# Side-chain swaps in a nanobody against YxaF

The target is YxaF, a putative HTH-type transcriptional regulator from Bacillaceae.

Target sequence: MKEKENAKDKLIKTASKLFQLQGYHGTGLNQILKESGAPKGSLYYHFPGGKEQLALESVQFTAQSIIKQINEGLNQSTDPIQAIQGFINDLAERFTKESAEEGIPIAAIALETSLSSETLRKACQTAYGSYQDIFSQKLIDAGFKVEKARELGVFLNALIEGSFLLSFTTGTNQPLQIAAEQIPTILKGS

Starting nanobody, numbered sequentially along the chain: DVQLVESGGGLVQPGGSLRLSCAASGFTFSIYTMGWFRQAPGKEREFIGSIFGQSGGNFYAVSEKGRFTISRDNSKNTLYLQMNSLRPEDTAVYYCAAGRIKEDYYDFDYWGQGTLVTVSS

Predicted structure:
Amino acid sequence: MKEKENAKDKLIKTASKLFQLQGYHGTGLNQILKESGAPKGSLYYHFPGGKEQLALESVQFTAQSIIKQINEGLNQSTDPIQAIQGFINDLAERFTKESAEEGIPIAAIALETSLSSETLRKACQTAYGSYQDIFSQKLIDAGFKVEKARELGVFLNALIEGSFLLSFTTGTNQPLQIAAEQIPTILKGS
Amino acid sequence: DVQLVESGGGLVQPGGSLRLSCAASGFTFSIYTMGWFRQAPGKEREFIGSIFGQSGGNFYAVSEKGRFTISRDNSKNTLYLQMNSLRPEDTAVYYCAAGRIKEDYYDFDYWGQGTLVTVSS
Repeated sequence: MKEKENAKDKLIKTASKLFQLQGYHGTGLNQILKESGAPKGSLYYHFPGGKEQLALESVQFTAQSIIKQINEGLNQSTDPIQAIQGFINDLAERFTKESAEEGIPIAAIALETSLSSETLRKACQTAYGSYQDIFSQKLIDAGFKVEKARELGVFLNALIEGSFLLSFTTGTNQPLQIAAEQIPTILKGS
Repeated sequence: DVQLVESGGGLVQPGGSLRLSCAASGFTFSIYTMGWFRQAPGKEREFIGSIFGQSGGNFYAVSEKGRFTISRDNSKNTLYLQMNSLRPEDTAVYYCAAGRIKEDYYDFDYWGQGTLVTVSS
């Protein structure tokens, strides 16, 4: 039995979904209230900083979920090629043209707000940095040099994000499958 | 062996400032996530914030903003906590922690012995 959700958690979960699907500017607080089922007064009670504060906490919530997914995926093998390739293939298998339930995690907020909100820019930078560090740590554990592992962590983050973008715009998981197929070549050349 | 040694604690008046340091050894400092925690008497250990090693990003507990700043100097293997506008409620033992990113931001492998901060009028 799961613990019952409170109004703050409902607001964060709803906001996270809407920001990922519609973007920061395309999502209004009234829509978040309506779709979350939270009481109207609860939004400003929990988020006195308004939409920006809610977006910040939504990015943090999403990042924690993604970190868990990456760690669980990479822990399936001690071989970094198998672990990273398997993780990307799993992302591809879960992608369907009907279904990306959450959209691309934090990408819309990152692209829309990085020039207009220092708070949100730093939140997104921290979230992406955590993804990069997990990939880097996996490679270091497998014997990669620290500097190369750091660079590959950045590269893998960019590859996966770009492959999601192309998968959404084409409506297929093929860009993610192509990314996974390239992992052995990229990591063996390192 | 891994060692984390906090310093800089002491007695300070309300409204004052204090800078804590954590000297780290026994691991590659620049690739580890570092964090600060505190524990007031009779209370559970409370997360303050962390700073990632390679990316350099900061993550603070939602309730902690504005007064505390976490920084690191990878050339000196040292983590810092700058605390401003201190209040009696900030009285606690402050702990440095180090680890890899795991299932959440709060999961750390190594801990220091702590440094006492007392905020008293």

All structures and binding effects here are computed predictions, not measurements.

Mutant 1. Versus the starting design, our first reference, R100P+Y106T is predicted to be a far weaker binder. In the reference, R100 in CDR3 lies against the target's Q137 and forms a salt bridge with its D141, while Y106 only grazes target Q64. The mutant has no reliable pose. Proline removes the charge and constrains the backbone, a plausible cause, though either swap could contribute.

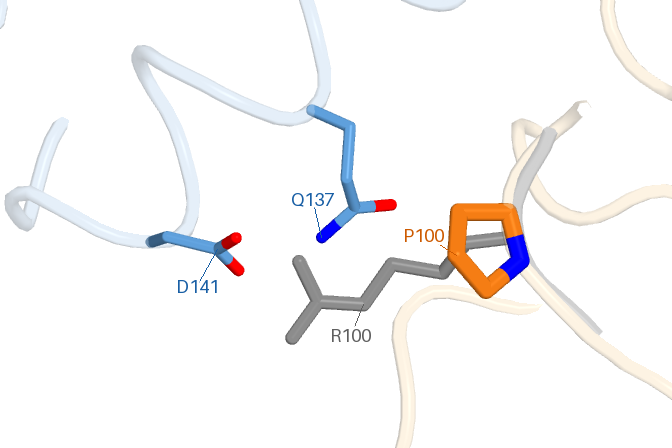
R100P near target Q137 and D141, with the old side chain in gray, the new one in orange and target residues in blue. Dashes in these pictures mark polar contacts in a single prediction; only those that persist from model to model count as bonds in the text.

Mutant 2. R100Q+E103D is one to drop, with much worse predicted binding. Glutamine cannot form the salt bridge to target D141, and aspartate shortens a side chain that only brushes target Q64, K68 and N71. The complex cannot be modelled with confidence, and the two effects cannot be separated.

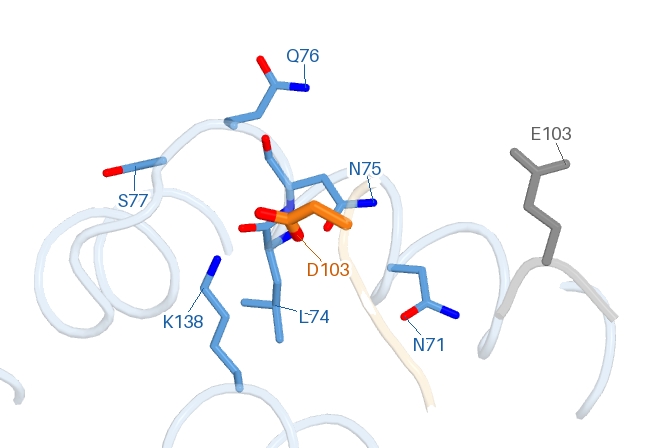
E103D laid onto the reference pose, with target residues including N71, N75 and K138.

Mutant 3. With E103T alone, predicted binding drops steeply. No convincing pose remains, although the original glutamate makes only glancing contact with target Q64, K68 and N71. Such light contacts do not explain so large a loss.

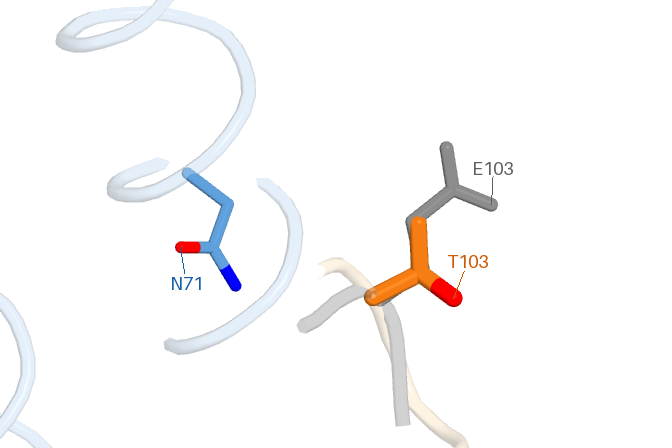
E103T beside target N71.

Mutant 4. The verdict on Q54L+Y105F is improved predicted binding. In CDR2, Q54 touches target D133 and R150 and hydrogen-bonds to S136, whereas leucine rests against target D133, S136 and I140. In CDR3, F105 keeps the tyrosine's contacts with target Q64 and I67 and adds A63 and S130. Both swaps trade polar groups for nonpolar packing, which may suit these partly greasy patches, but neither can take the credit alone. Both carry forward into the new reference.

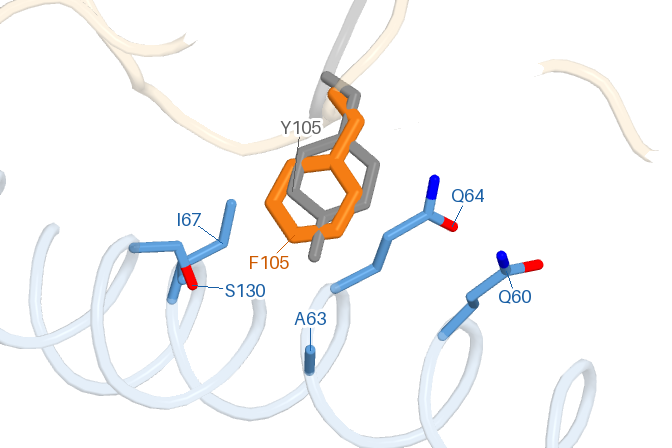
Y105F among target Q60, A63, Q64, I67 and S130.

Mutant 5. With F59W, the binder is predicted to outperform the reference. F59 in CDR2 contacts just Q60 on the target, while tryptophan also reaches target V59, T126 and A127. The larger ring probably helps by covering more helical surface. Elsewhere, binder I31 gains a backbone hydrogen bond to target Q137, and F105 loses touch with target S130. W59 joins the reference.

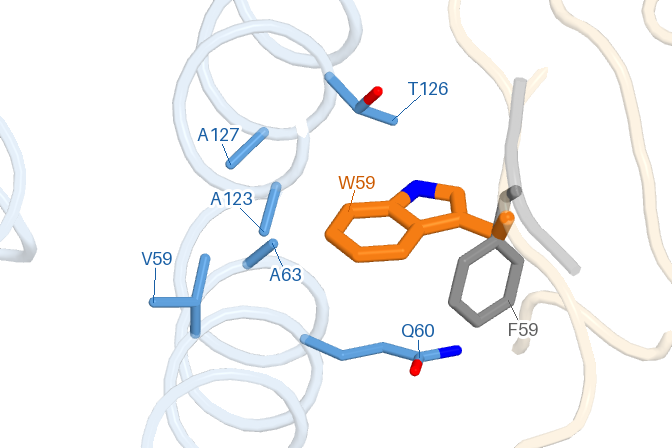
F59W with target residues including V59, Q60, T126 and A127.

Mutant 6. Against this reference, R100K+E103T is probably the weaker binder. Lysine preserves both the contact with target Q137 and the salt bridge to D141. Threonine still touches target K68 but lacks the hydrogen bond that E103 now makes to target N71, and the bond from binder I31 to target Q137 also goes. Those losses may account for the decline, though lysine could share the blame.

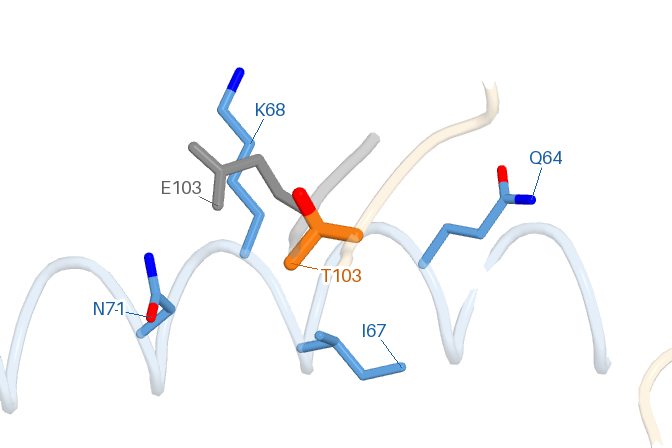
E103T near target Q64, I67, K68 and N71.

Mutant 7. G57A is a keeper, predicted to bind the target better. Glycine at this CDR2 position hardly reaches target T126, while alanine sits against both T126 and G129, suggesting that its methyl group fills a small gap. Nearby, binder W59 trades target A127 for A63 and gains a hydrogen bond to target S130. This mutant becomes the reference.

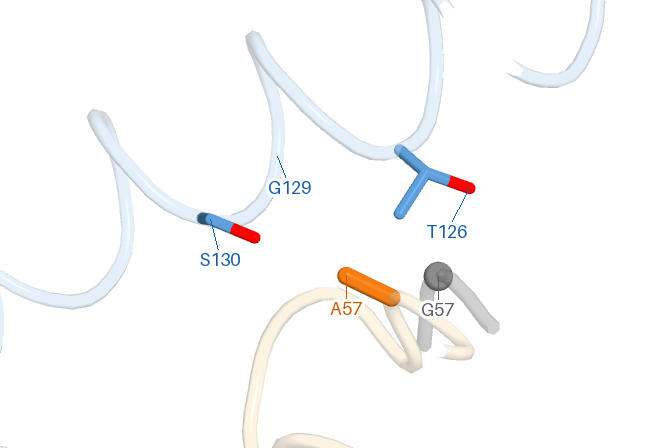
G57A beside target T126, G129 and S130.

Mutant 8. Given G56P, modelled binding falls sharply. The glycine skims target D133, and proline finds no stable contact. The pose shifts, and the binder's neighbouring S55 loses both its backbone and side-chain hydrogen bonds to target D133. Proline's rigid ring probably disrupts the loop shape that supports them.

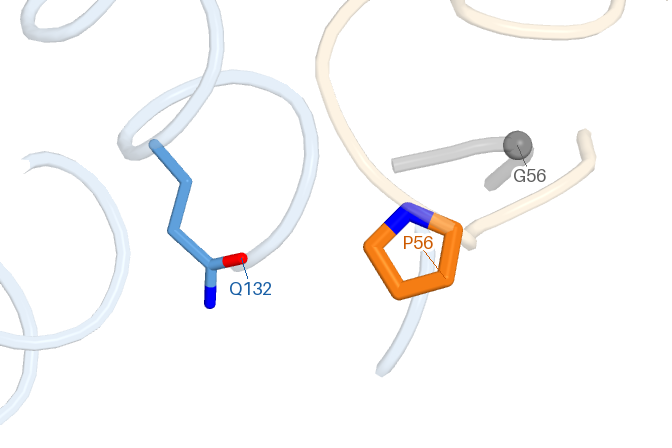
G56P near target Q132, with the old binder laid onto the new pose.

Mutant 9. The predicted verdict on S55K is greatly reduced binding. S55 nestles against target G129, hydrogen-bonds to that residue's backbone and also bonds to target D133. With lysine there is no dependable pose. A positive charge might look attractive beside an aspartate, but the long side chain probably cannot fit where serine does.

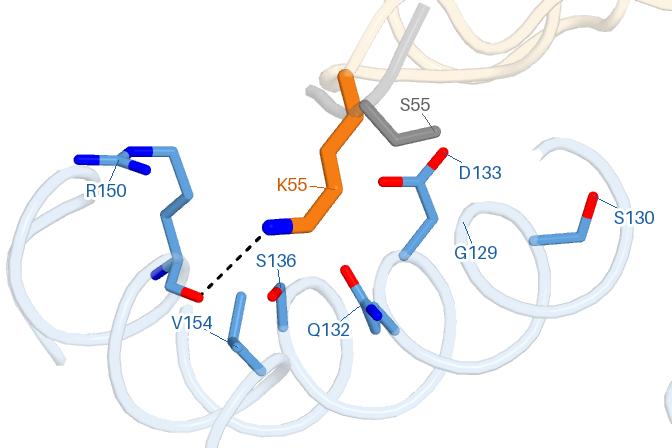
S55K with target residues including G129, Q132, D133 and R150.

Mutant 10. Carrying S55R+K102N, the binder is expected to fall far short of the reference. Arginine replaces the closely fitted serine, while asparagine changes a CDR3 residue whose backbone bonds to target N71. The binder's placement is again uncertain. Crowding at position 55 would agree with mutant 9, though K102N may add its own cost.

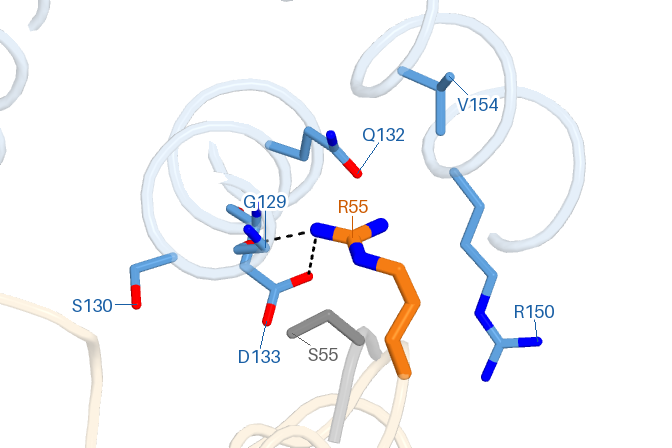
S55R with target residues including G129, D133 and R150.

Mutant 11. Compared with the reference, R100N is probably a much weaker binder. Arginine hydrogen-bonds to target Q137 and pairs with the charge of D141, while the short, neutral asparagine scarcely reaches Q137. Binder I101 also loses its backbone bond to that glutamine. This single swap suggests that position 100 needs length and positive charge.

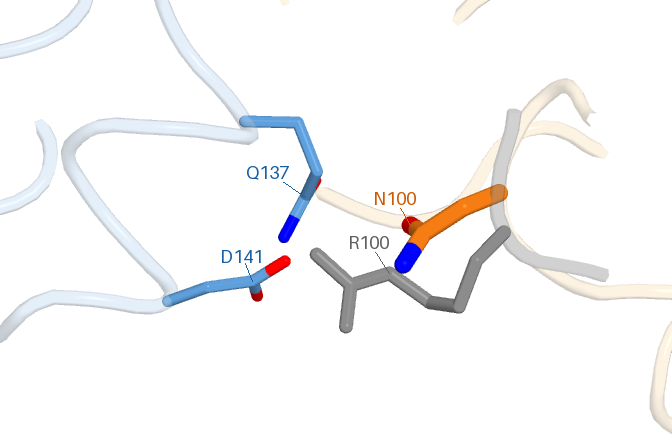
R100N beside target Q137 and D141.

Mutant 12. I101T is a discard, predicted to bind far worse. Isoleucine fits against target D133, I134 and Q137, with a backbone hydrogen bond to the last. Threonine also bonds to Q137, but its packing shrinks to I134 alone, and binder R100 loses its own hydrogen bond to target Q137. A smaller, polar side chain seems to leave this site underfilled.

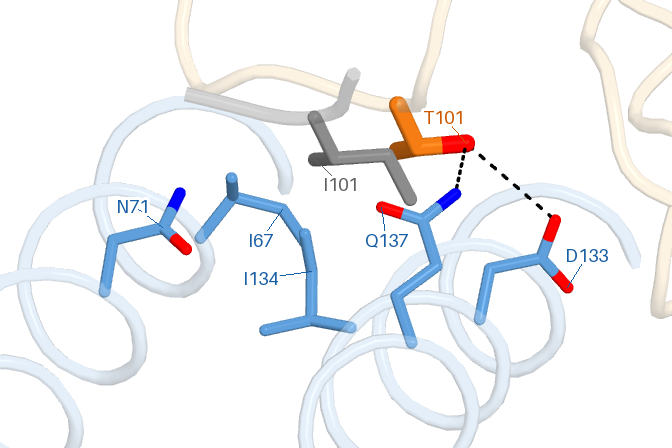
I101T among target I67, N71, D133, I134 and Q137.

Mutant 13. With I101L, computed binding drops. Leucine keeps target I134 and picks up S130, but gives up the packing on D133 and Q137 and the backbone hydrogen bond. It matches isoleucine in size and greasiness, which may be why it costs less than threonine, yet the branching pattern appears to matter too.

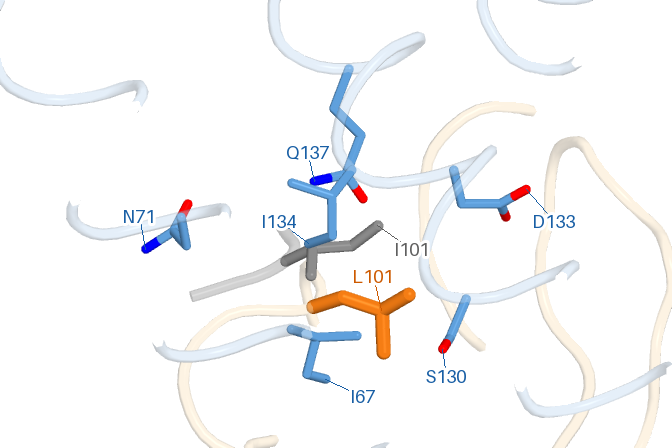
I101L with target residues including S130, D133, I134 and Q137.

Mutant 14. For I31W+G53A, the prediction is strongly reduced binding. Tryptophan in CDR1 touches target I140 and V146 just as isoleucine does, and alanine turns a faint contact with target D133 into a backbone hydrogen bond. Elsewhere, binder W59 loses its bond to target S130, and E103 leaves target N71. The contacts do not clearly explain the size of the loss or show which swap causes it.

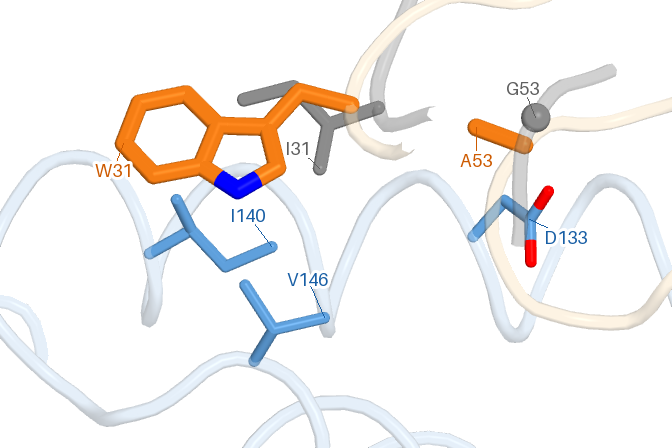
I31W+G53A with target D133, I140 and V146.

Mutant 15. The R100L+I101S binder is predicted to underperform the reference by a wide margin. Leucine cannot pair with target D141, serine lacks the bulk that isoleucine sets against target I134, and no trustworthy pose emerges. This agrees with the single swaps at both positions.

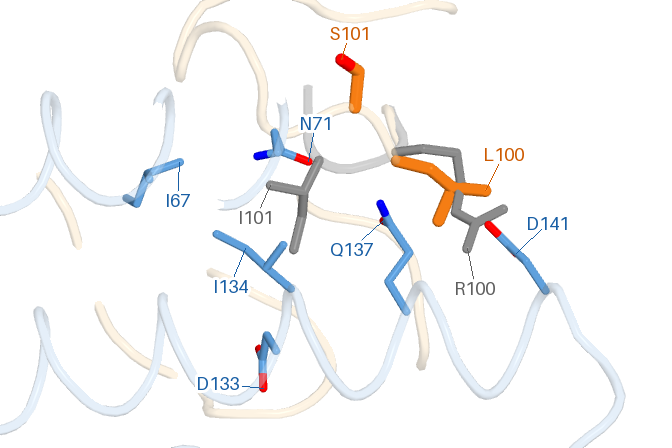
R100L+I101S laid onto the reference pose, with target residues including I134, Q137 and D141.

Mutant 16. Versus the reference, K102R is predicted to be much the weaker binder. Both residues are positively charged and make the same backbone hydrogen bond to target N71, so the contacts leave this result unexplained.

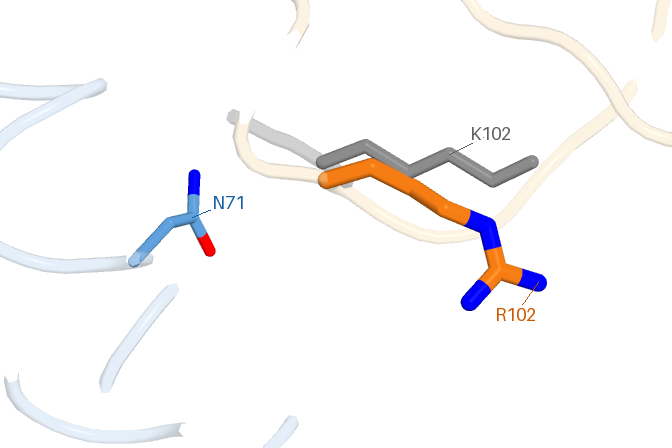
K102R beside target N71.

Mutant 17. G56H is one to drop, with worse expected binding. Glycine's slight touch on target D133 disappears, and histidine makes no lasting contact in return. Together with the proline result, this suggests that glycine is useful for the backbone shapes it allows.

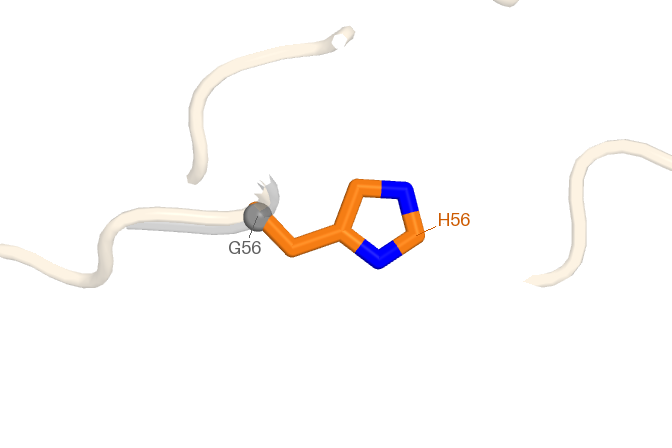
G56H, with no target residue close enough to be drawn.

Mutant 18. Given W59N, predicted binding plunges. Tryptophan spans target Q60, A63, I67, T126 and S130 and hydrogen-bonds to S130, while asparagine retains only T126. With tryptophan also ahead of phenylalanine in mutant 5, a broad aromatic face appears to be what this site rewards.

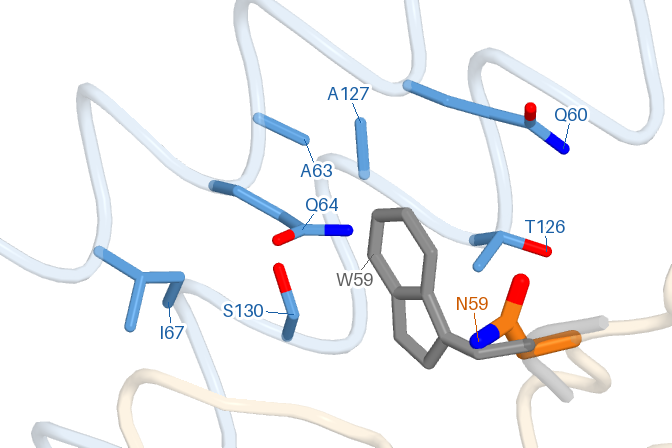
W59N with target residues including Q60, A63, I67, T126 and S130.

The best design overall is mutant 7, which carries Q54L+G57A+F59W+Y105F and is predicted to bind far better than the start, with a confidently modelled interface.

Final sequence: DVQLVESGGGLVQPGGSLRLSCAASGFTFSIYTMGWFRQAPGKEREFIGSIFGLSGANWYAVSEKGRFTISRDNSKNTLYLQMNSLRPEDTAVYYCAAGRIKEDFYDFDYWGQGTLVTVSS

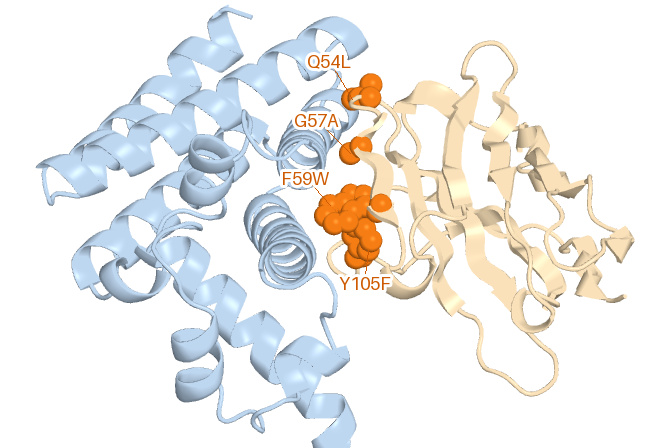
The final complex, with the target in pale blue, the binder in pale orange and side chains that differ from the start as orange spheres.

So what does YxaF want from a binder? The predictions favor an interface carried by CDR2 and CDR3 against the target's helices. In CDR2, they favor a small hydrogen-bonding serine at 55 facing target G129 and D133, a flexible glycine at 56, alanine at 57 against target T126 and G129, and a broad tryptophan at 59. In CDR3, they favor a long, positive arginine at 100 for target Q137 and D141, and isoleucine at 101 against target I134. The nonpolar L54 and F105 are favored as a pair, and the binder's K102 and E103 are best kept, for less clear reasons.

The predictions argue against long, charged side chains at binder position 55, proline or histidine at 56, a small polar residue at 59 or 101, and loss of the charge at 100. Even conservative swaps such as I101L and K102R reduce predicted binding.